# Mutations at the interface of a minibinder and an addiction module antidote protein

The target is an addiction module antidote protein from Gammaproteobacteria.

Target sequence: MGKTAEFKTSDYLQSEQDRAEYLKVALESNDDKLILLAMREIIDSMGGMSQLSQDTGLARESLYRTLSKKGNPRFDTLIKLLDYIGLEIDFIPKHKKAV

Starting binder sequence: MSVQELLYEFYEKLKDIREKKGIKTRKEFRKEFKKILEKLPNLSPRAIAILFLAFALVIREFEDDQ

Here is the predicted structure of the unmutated complex.
């Protein structure tokens, strides 16, 4: 638990609860690029693109493109990534929840 | 205050700190942000997540090769 001189977001994304809150906030920003950025940060906390490629069988080059600033992951890829990081999609009615 | 509003407020404050301190590299800014975090009171997990997203946005700006 060092007094490291440098802050790294990945050091603070070690639990599934912290990862879920981070993605939730990114989604609530209504900016799809922030969702990709948040996913990238979580992947970094779990061993990075190399480990992700090894664990999922997806090509490393494809993962870099998918999670890049200009990436647009296919839905099946997104589902795989969410499963990998320990999260699932839950649908909450927008009008019934807001109250 | 919405996530978007708070995110923008944190983002602007972090940019202002970067400019006032003349920070020019990601490494320097990561060090400065660590100091900022150490001085902050206990924030809710939601506020922390928003702050970290704002930080990531500022860090990403260094990729544009100023």
């Amino acid at each position: 638990m060092g007094k490291t001189a440098e802050f790294k977001t990945s050091d603070y994304l070690q639990s599934e609860q912290d990862r879920a809150e981070y993605l939730k906030v990114a989604l609530e920003s209504n900016d799809d690029k922030l969702i990709l950025l948040a996913m990238r940060e979580i992947i970094d906390s779990m061993g990075g693109m190399s480990q992700l490629s090894q664990d999922t069988g997806l090509a490393r080059e494809s993962l870099y493109r998918t999670l890049s600033k200009k990436g647009n992951p296919r839905f099946d890829t997104l589902i795989k990534l969410l499963d990998y990081i320990g999260l699932e999609i839950d649908f909450i009615p927008k009008h019934k929840k807001a109250v | 205050m919405s996530v978007q509003e708070l995110l923008y407020e944190f983002y602007e404050k972090l940019k202002d700190i970067r400019e006032k301190k003349g920070i020019k590299t990601r490494k320097e800014f990561r060090k400065e942000f660590k100091k900022i975090l150490e001085k902050l009171p206990n924030l809710s997990p939601r506020a922390i997540a928003i702050l970290f997203l704002a930080f990531a946005l500022v860090i990403r700006e260094f990729e544009d090769d100023q």

All structures and outcomes here are computational predictions, not laboratory measurements.

## Binder helices 2 and 3

The first step applies F33N/L53F to the starting binder, the initial template, and the predicted outcome is a decline in binding. In helix 2, Asn33 still meets target Phe7, but without an aromatic ring. In helix 3, Phe53 adds target Val25, Leu34 and Ala38 to the leucine's contacts with Tyr22 and Ala26, while binder Ala56 loses target Leu37. Either mutation could be responsible, and neither is kept.

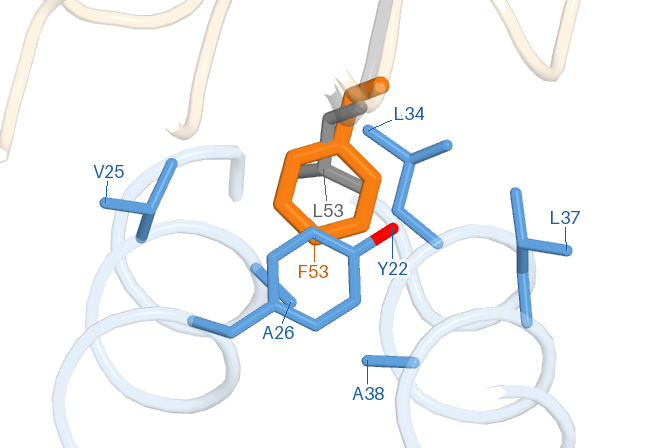
L53F near target Tyr22, Val25, Ala26 and Leu34, with the old side chain gray, the new one orange and target residues blue. Throughout, dashed lines are the polar contacts of just the one model drawn; some don't hold up in repeat predictions, and the text doesn't count them.

K34A registers as a possible affinity gain. Lys34 in helix 2 hydrogen-bonds to target Tyr12, whereas alanine only grazes Ala5 and Phe7. Binder Leu53 also picks up target Leu34. The hydrogen bond may not repay the cost of confining a flexible, charged side chain. This variant becomes the template.

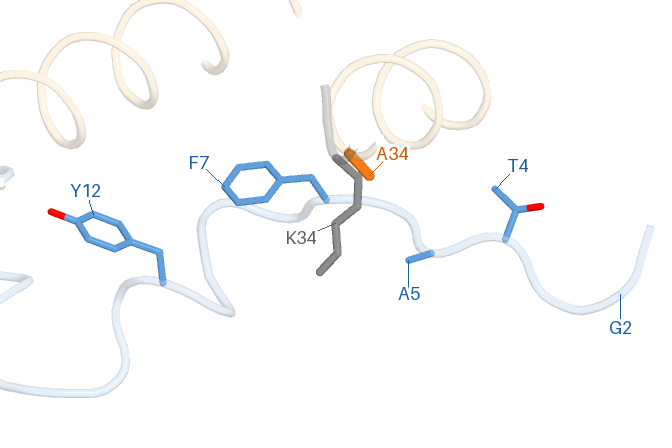
K34A with target Ala5, Phe7 and Tyr12.

With A49L/L53M, binding is likely to be comparable. Leu49 touches the same target residues as alanine: Glu21, Tyr22 and Val25. Met53 retains Tyr22 and Ala26 and trades Leu34 for Val25. Both side chains remain nonpolar and cover much the same helical surface, which may explain the tie. The template stays unchanged.

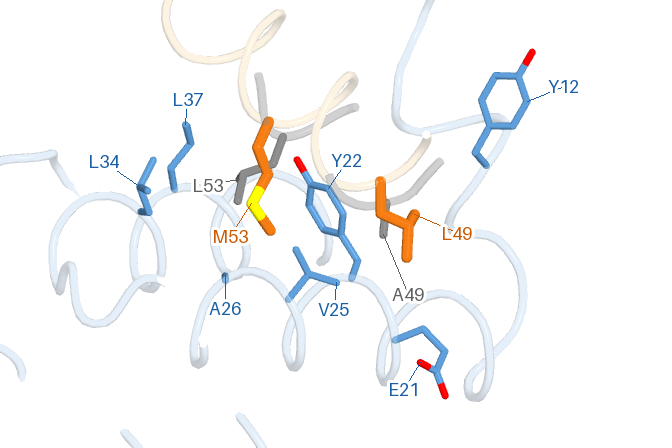
A49L/L53M with target Glu21, Tyr22, Val25, Ala26 and Leu34.

Following R30L, the modelled complex shows impaired binding. Arg30 in helix 2 rests against target Glu6 and Phe7 and hydrogen-bonds to the Phe7 backbone, partly through its own main chain. Leucine keeps only the packing against Phe7. A long polar side chain seems better suited to this loop and its exposed backbone, and Arg30 stays.

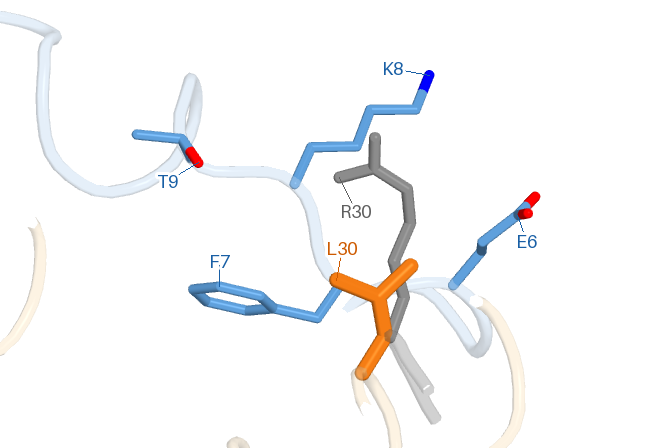
R30L beside target Glu6, Phe7 and Lys8.

The L53V variant is predicted to bind the target less well. Leu53 reaches target Tyr22, Ala26 and Leu34, while valine meets only Tyr22 and Val25. The shorter side chain probably underfills this hydrophobic patch, and its β-branching is less favorable in a helix. Leucine is retained.

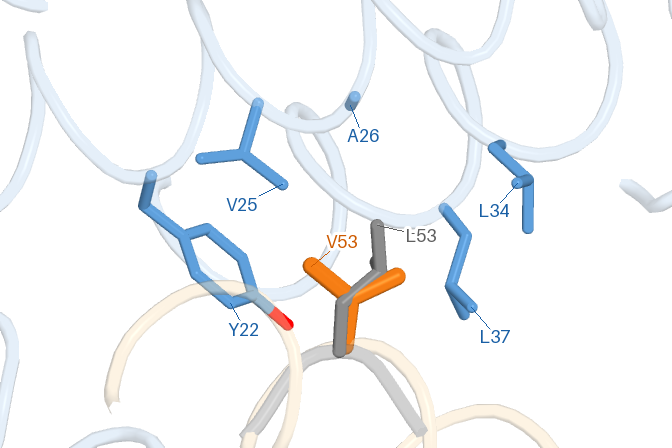
L53V facing target Tyr22, Val25, Ala26 and Leu34.

The next step introduces F33W, with no appreciable change in computed binding. Phe33 lies against target Phe7, which the larger indole only brushes, and binder Lys27 and Arg30 lose their packing on target Glu6. Binder Phe52 gains target Thr9, but the contacts do not clearly explain the tolerance. Phe33 remains.

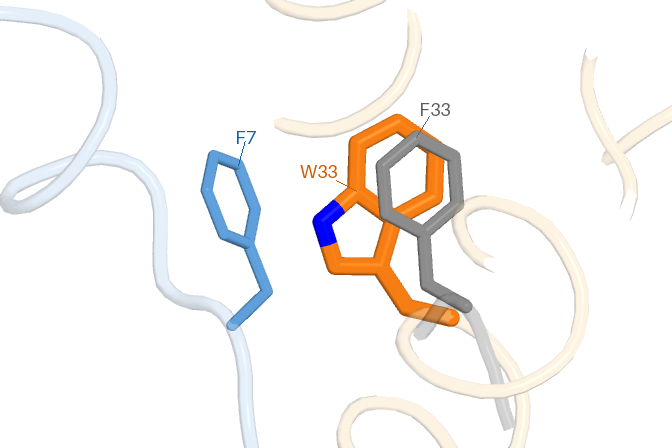
F33W next to target Phe7.

## Charged and aromatic contacts

K31I/R60E is flagged as a possible gain in affinity. In helix 2, Ile31 keeps the lysine's contact with target Glu6 but not with Thr4. In helix 3, Arg60 lies against target Leu37 and the like-charged Lys69, whereas Glu60 stays beside Lys69 and forms a salt bridge with Arg40. Charge complementarity is a plausible cause, although neither mutation is tested alone. Both enter the template.

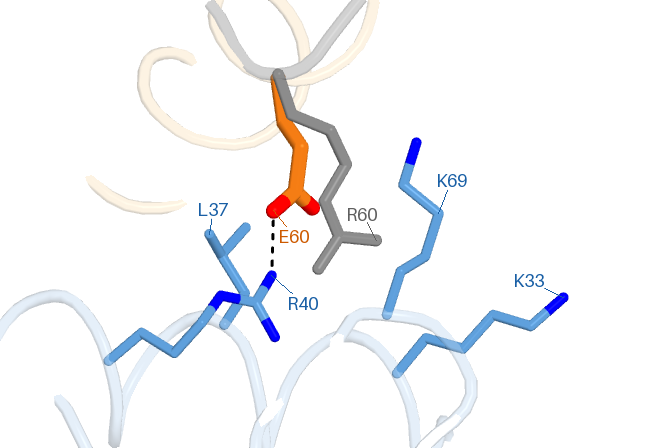
R60E with target Leu37, Arg40 and Lys69.

If L7M/F33Q is introduced, binding is expected to be poorer. Position 7 in binder helix 1 makes only glancing contact with the target before and after. Gln33 still meets target Phe7, but binder Arg30 loses its packing there and a hydrogen bond to that residue's backbone. As in the first step, a polar replacement for Phe33 accompanies a decline without being isolated. The pair is dropped.

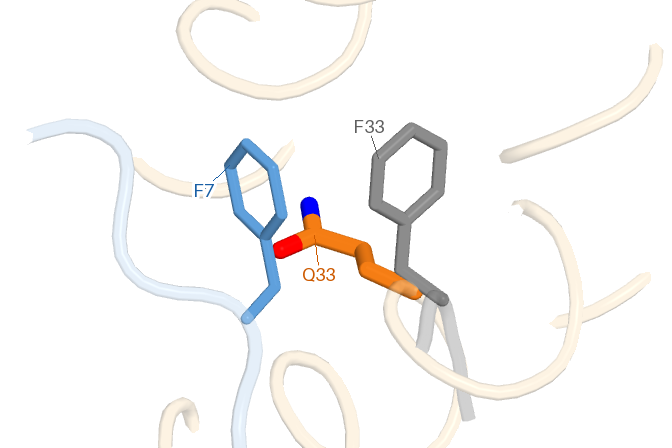
F33Q next to target Phe7.

After I50V/F55N, both in helix 3, predicted binding is essentially unchanged. Val50 preserves the isoleucine's contact with target Val25. Asn55 only skims target Phe7 and Thr9, where phenylalanine sits against Phe7. This ring thus appears dispensable, although the template keeps it along with Ile50.

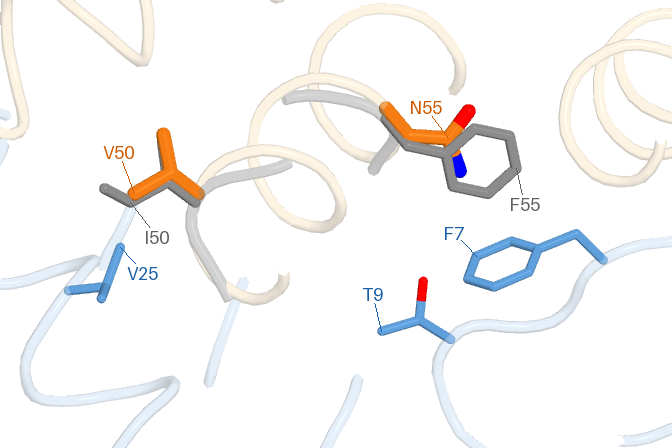
I50V/F55N with target Phe7, Thr9 and Val25.

The K27V/R30Y variant binds far worse in the prediction. Val27 gives up the lysine's contact with target Glu6 and finds no stable partner. Tyr30 meets target Lys8 but loses the arginine's packing on Glu6 and Phe7 and its backbone hydrogen bonds. Binder Ile31 and Phe55 also lose their hold on this loop. The result agrees with R30L, though K27V may contribute, and neither mutation is kept.

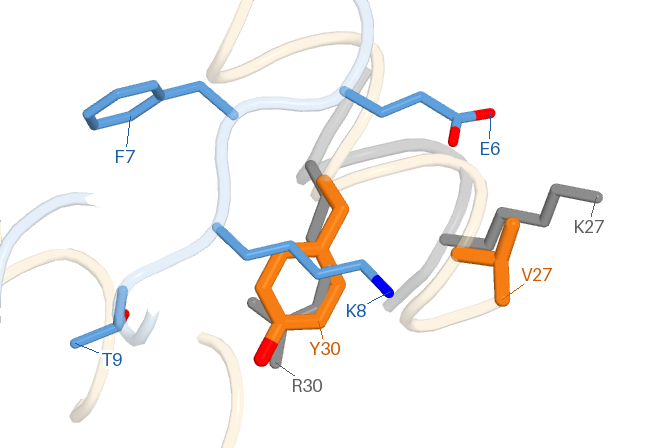
K27V/R30Y along target Glu6, Phe7, Lys8 and Thr9.

## The interface margins and helix 3

A further step makes E38L/P45K, and the computed outcome is weaker binding. Position 38 in helix 2 has no lasting target contact with either side chain. Pro45 lies at the fringe of target Tyr12 and Glu21, while Lys45 forms a salt bridge with Asp18. The contacts do not explain the decline, though proline may help start helix 3. The template is unchanged.

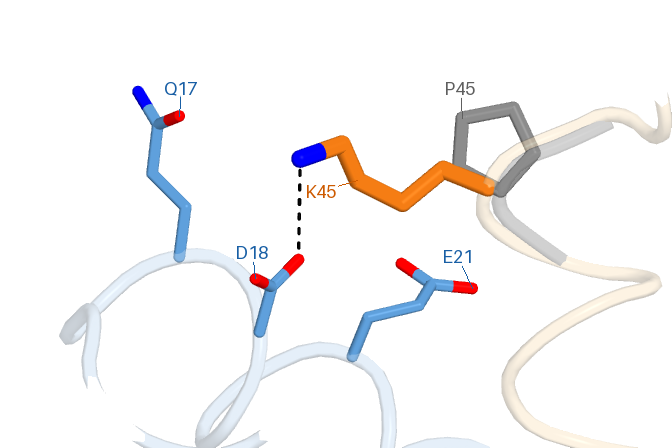
P45K near target Gln17, Asp18 and Glu21.

L57N comes out as a possible affinity gain. Both side chains, in helix 3, rest against target Leu34. Elsewhere, binder Phe52 gains target Thr9 and binder Ile48 loses target Tyr12. These small shifts do not account for a polar residue being preferred beside a leucine. Asn57 is carried forward.

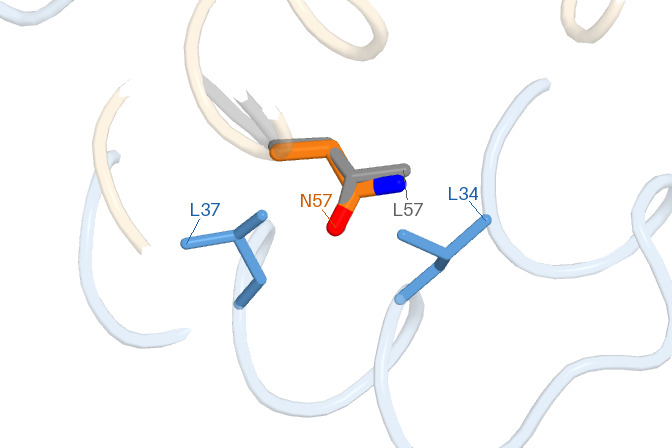
L57N with target Leu34 and Leu37.

With V3F, binding is likely to be much poorer. Val3 in helix 1 fits against target Val25 and Glu28. Phenylalanine retains both and extends to Ser29, but binder Gln4 loses its packing on that serine. The bulky ring may crowd this edge of the interface, and Val3 stays.

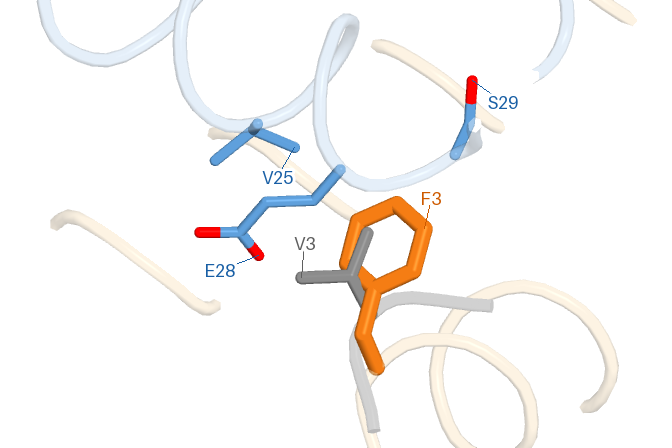
V3F against target Val25, Glu28 and Ser29.

Following A49S/A56S, the complex shows improved predicted binding. Ser49 keeps the alanine's contacts with target Glu21, Tyr22 and Val25. Ala56 touches target Leu37 and Glu41, whereas Ser56 holds Leu37 and hydrogen-bonds to Thr9 and Glu41. A hydroxyl that reaches two polar partners with little added bulk is the likelier explanation, but the mutations are not separated. Both join the template.

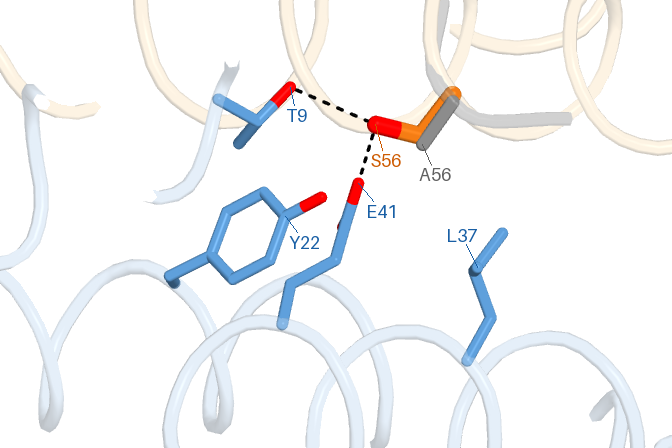
A56S among target Thr9, Leu37 and Glu41.

The V3K/R46Y variant is expected to bind more weakly. Lys3 keeps target Glu28 but loses Val25, and binder Gln4 again loses its packing on target Ser29. In helix 3, Arg46 forms a salt bridge with Glu28, despite the nearby positive charge of target Lys24. Tyr46 substitutes a hydrogen bond and leans on Val25. Losing either the valine's fit or the ion pair could matter, and both original residues remain.

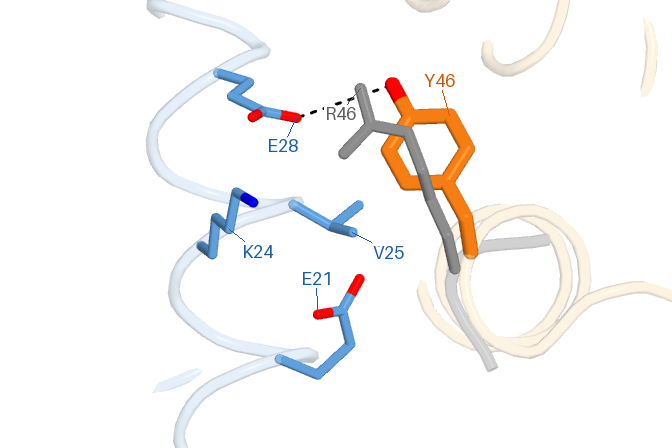
R46Y with target Lys24, Val25 and Glu28.

## Helix 3 and the surface around target Phe7

The binder next receives F52I, and modelled binding is about the same. Isoleucine preserves the ring's contacts with target Phe7 and Tyr12 and adds Tyr22. Hydrogen bonds from binder Arg30 to the target Phe7 backbone and from binder Ser56 to target Thr9 are lost, perhaps offsetting the added packing. Aromaticity seems unnecessary here, but the template keeps Phe52.

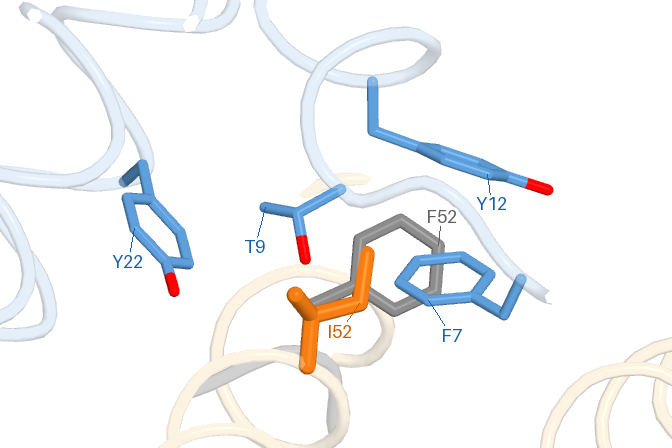
F52I among target Phe7, Tyr12 and Tyr22.

I50A/F55M registers as probably neutral for affinity. Ala50 largely withdraws from target Val25, while Met55 takes over the ring's contact with target Phe7. Binder Leu53 shifts from target Val25 to Leu37, and binder Leu7 gains target Ser29, which may compensate. Neither mutation is adopted.

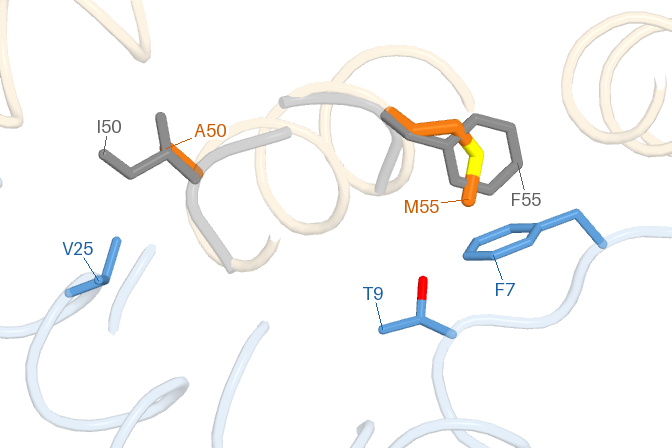
I50A/F55M with target Phe7, Thr9 and Val25.

If I50A is made alone, binding is again likely to be comparable. The contact with target Val25 fades, and binder Leu7 and Leu53 shift as before. The larger side chain at position 50 therefore seems to contribute little, and F55M is unlikely to have masked a loss. The template is unchanged.

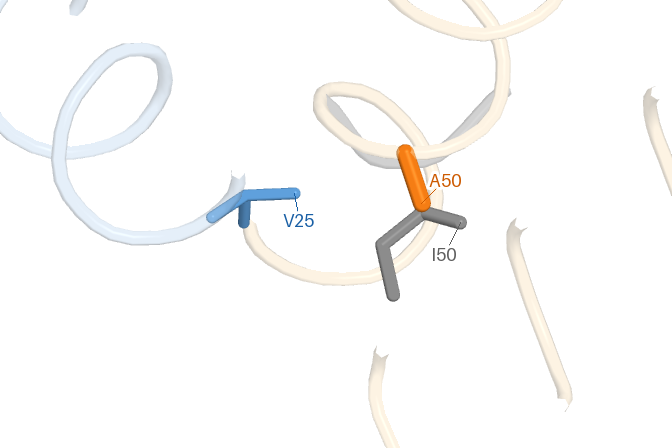
I50A opposite target Val25.

After F33T/S56K, the modelled complex shows greatly impaired binding. Thr33 still touches target Phe7 but lacks the ring. Lys56 keeps target Leu37 and forms a salt bridge with Glu41, at the expense of the serine's hydrogen bonds to Thr9 and Glu41. Lysine may be too long for this site, or the loss of Phe33 may dominate. The pair is not retained.

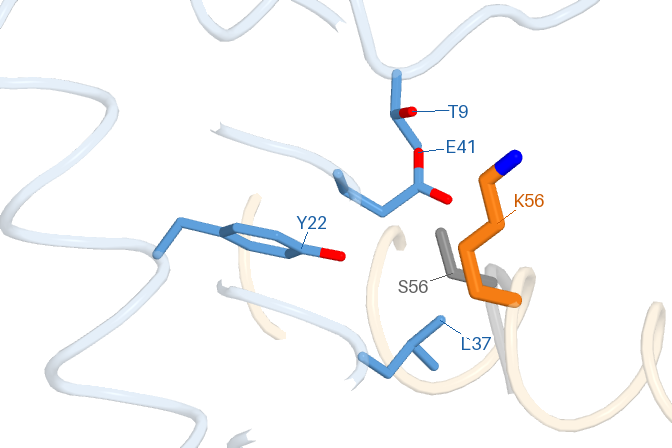
S56K with target Thr9, Leu37 and Glu41.

## What the target favors in a binder

The best design carries K31I/K34A/A49S/A56S/L57N/R60E. Its predicted binding is far better than that of the starting binder, and its interface is modelled with confidence.

Final binder sequence: MSVQELLYEFYEKLKDIREKKGIKTRKEFRIEFAKILEKLPNLSPRAISILFLAFSNVIEEFEDDQ

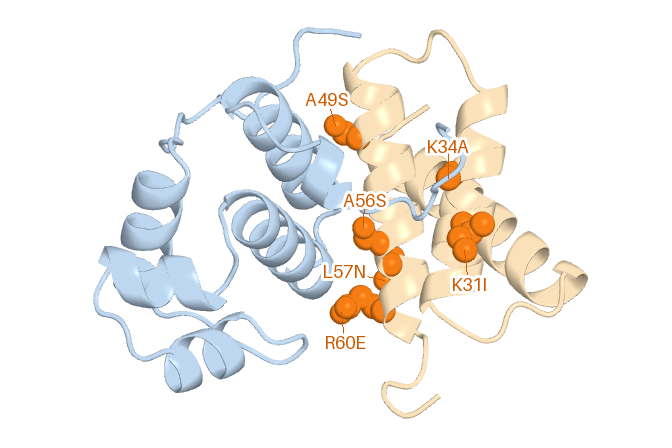
The final complex, with the target pale blue, the binder pale orange and side chains that differ from the start as orange spheres.

At the target's Glu6–Phe7 loop, the predictions favor arginine at binder position 30 and alanine over lysine at 34. They also point to an aromatic residue at 33, although every polar replacement there comes with a second mutation. On the patch formed by target Tyr22, Val25, Ala26 and Leu34, they favor a nonpolar side chain with leucine's reach at binder position 53. Near target Glu28, they favor compact Val3 and, less certainly, Arg46.

Further along helix 3, the predictions favor asparagine at 57, for unclear reasons. Paired mutations support a small hydroxyl at 56, facing target Thr9 and Glu41, and an acidic residue at 60, facing target Arg40. Binder positions 49, 50, 52 and 55 tolerate the replacements tried.

The predictions argue against a bulky ring at 3, a short side chain at 53 and replacing Arg30 with leucine or tyrosine. Added contacts alone are a poor guide, since variants with new salt bridges at 45 or 56 still lose predicted affinity.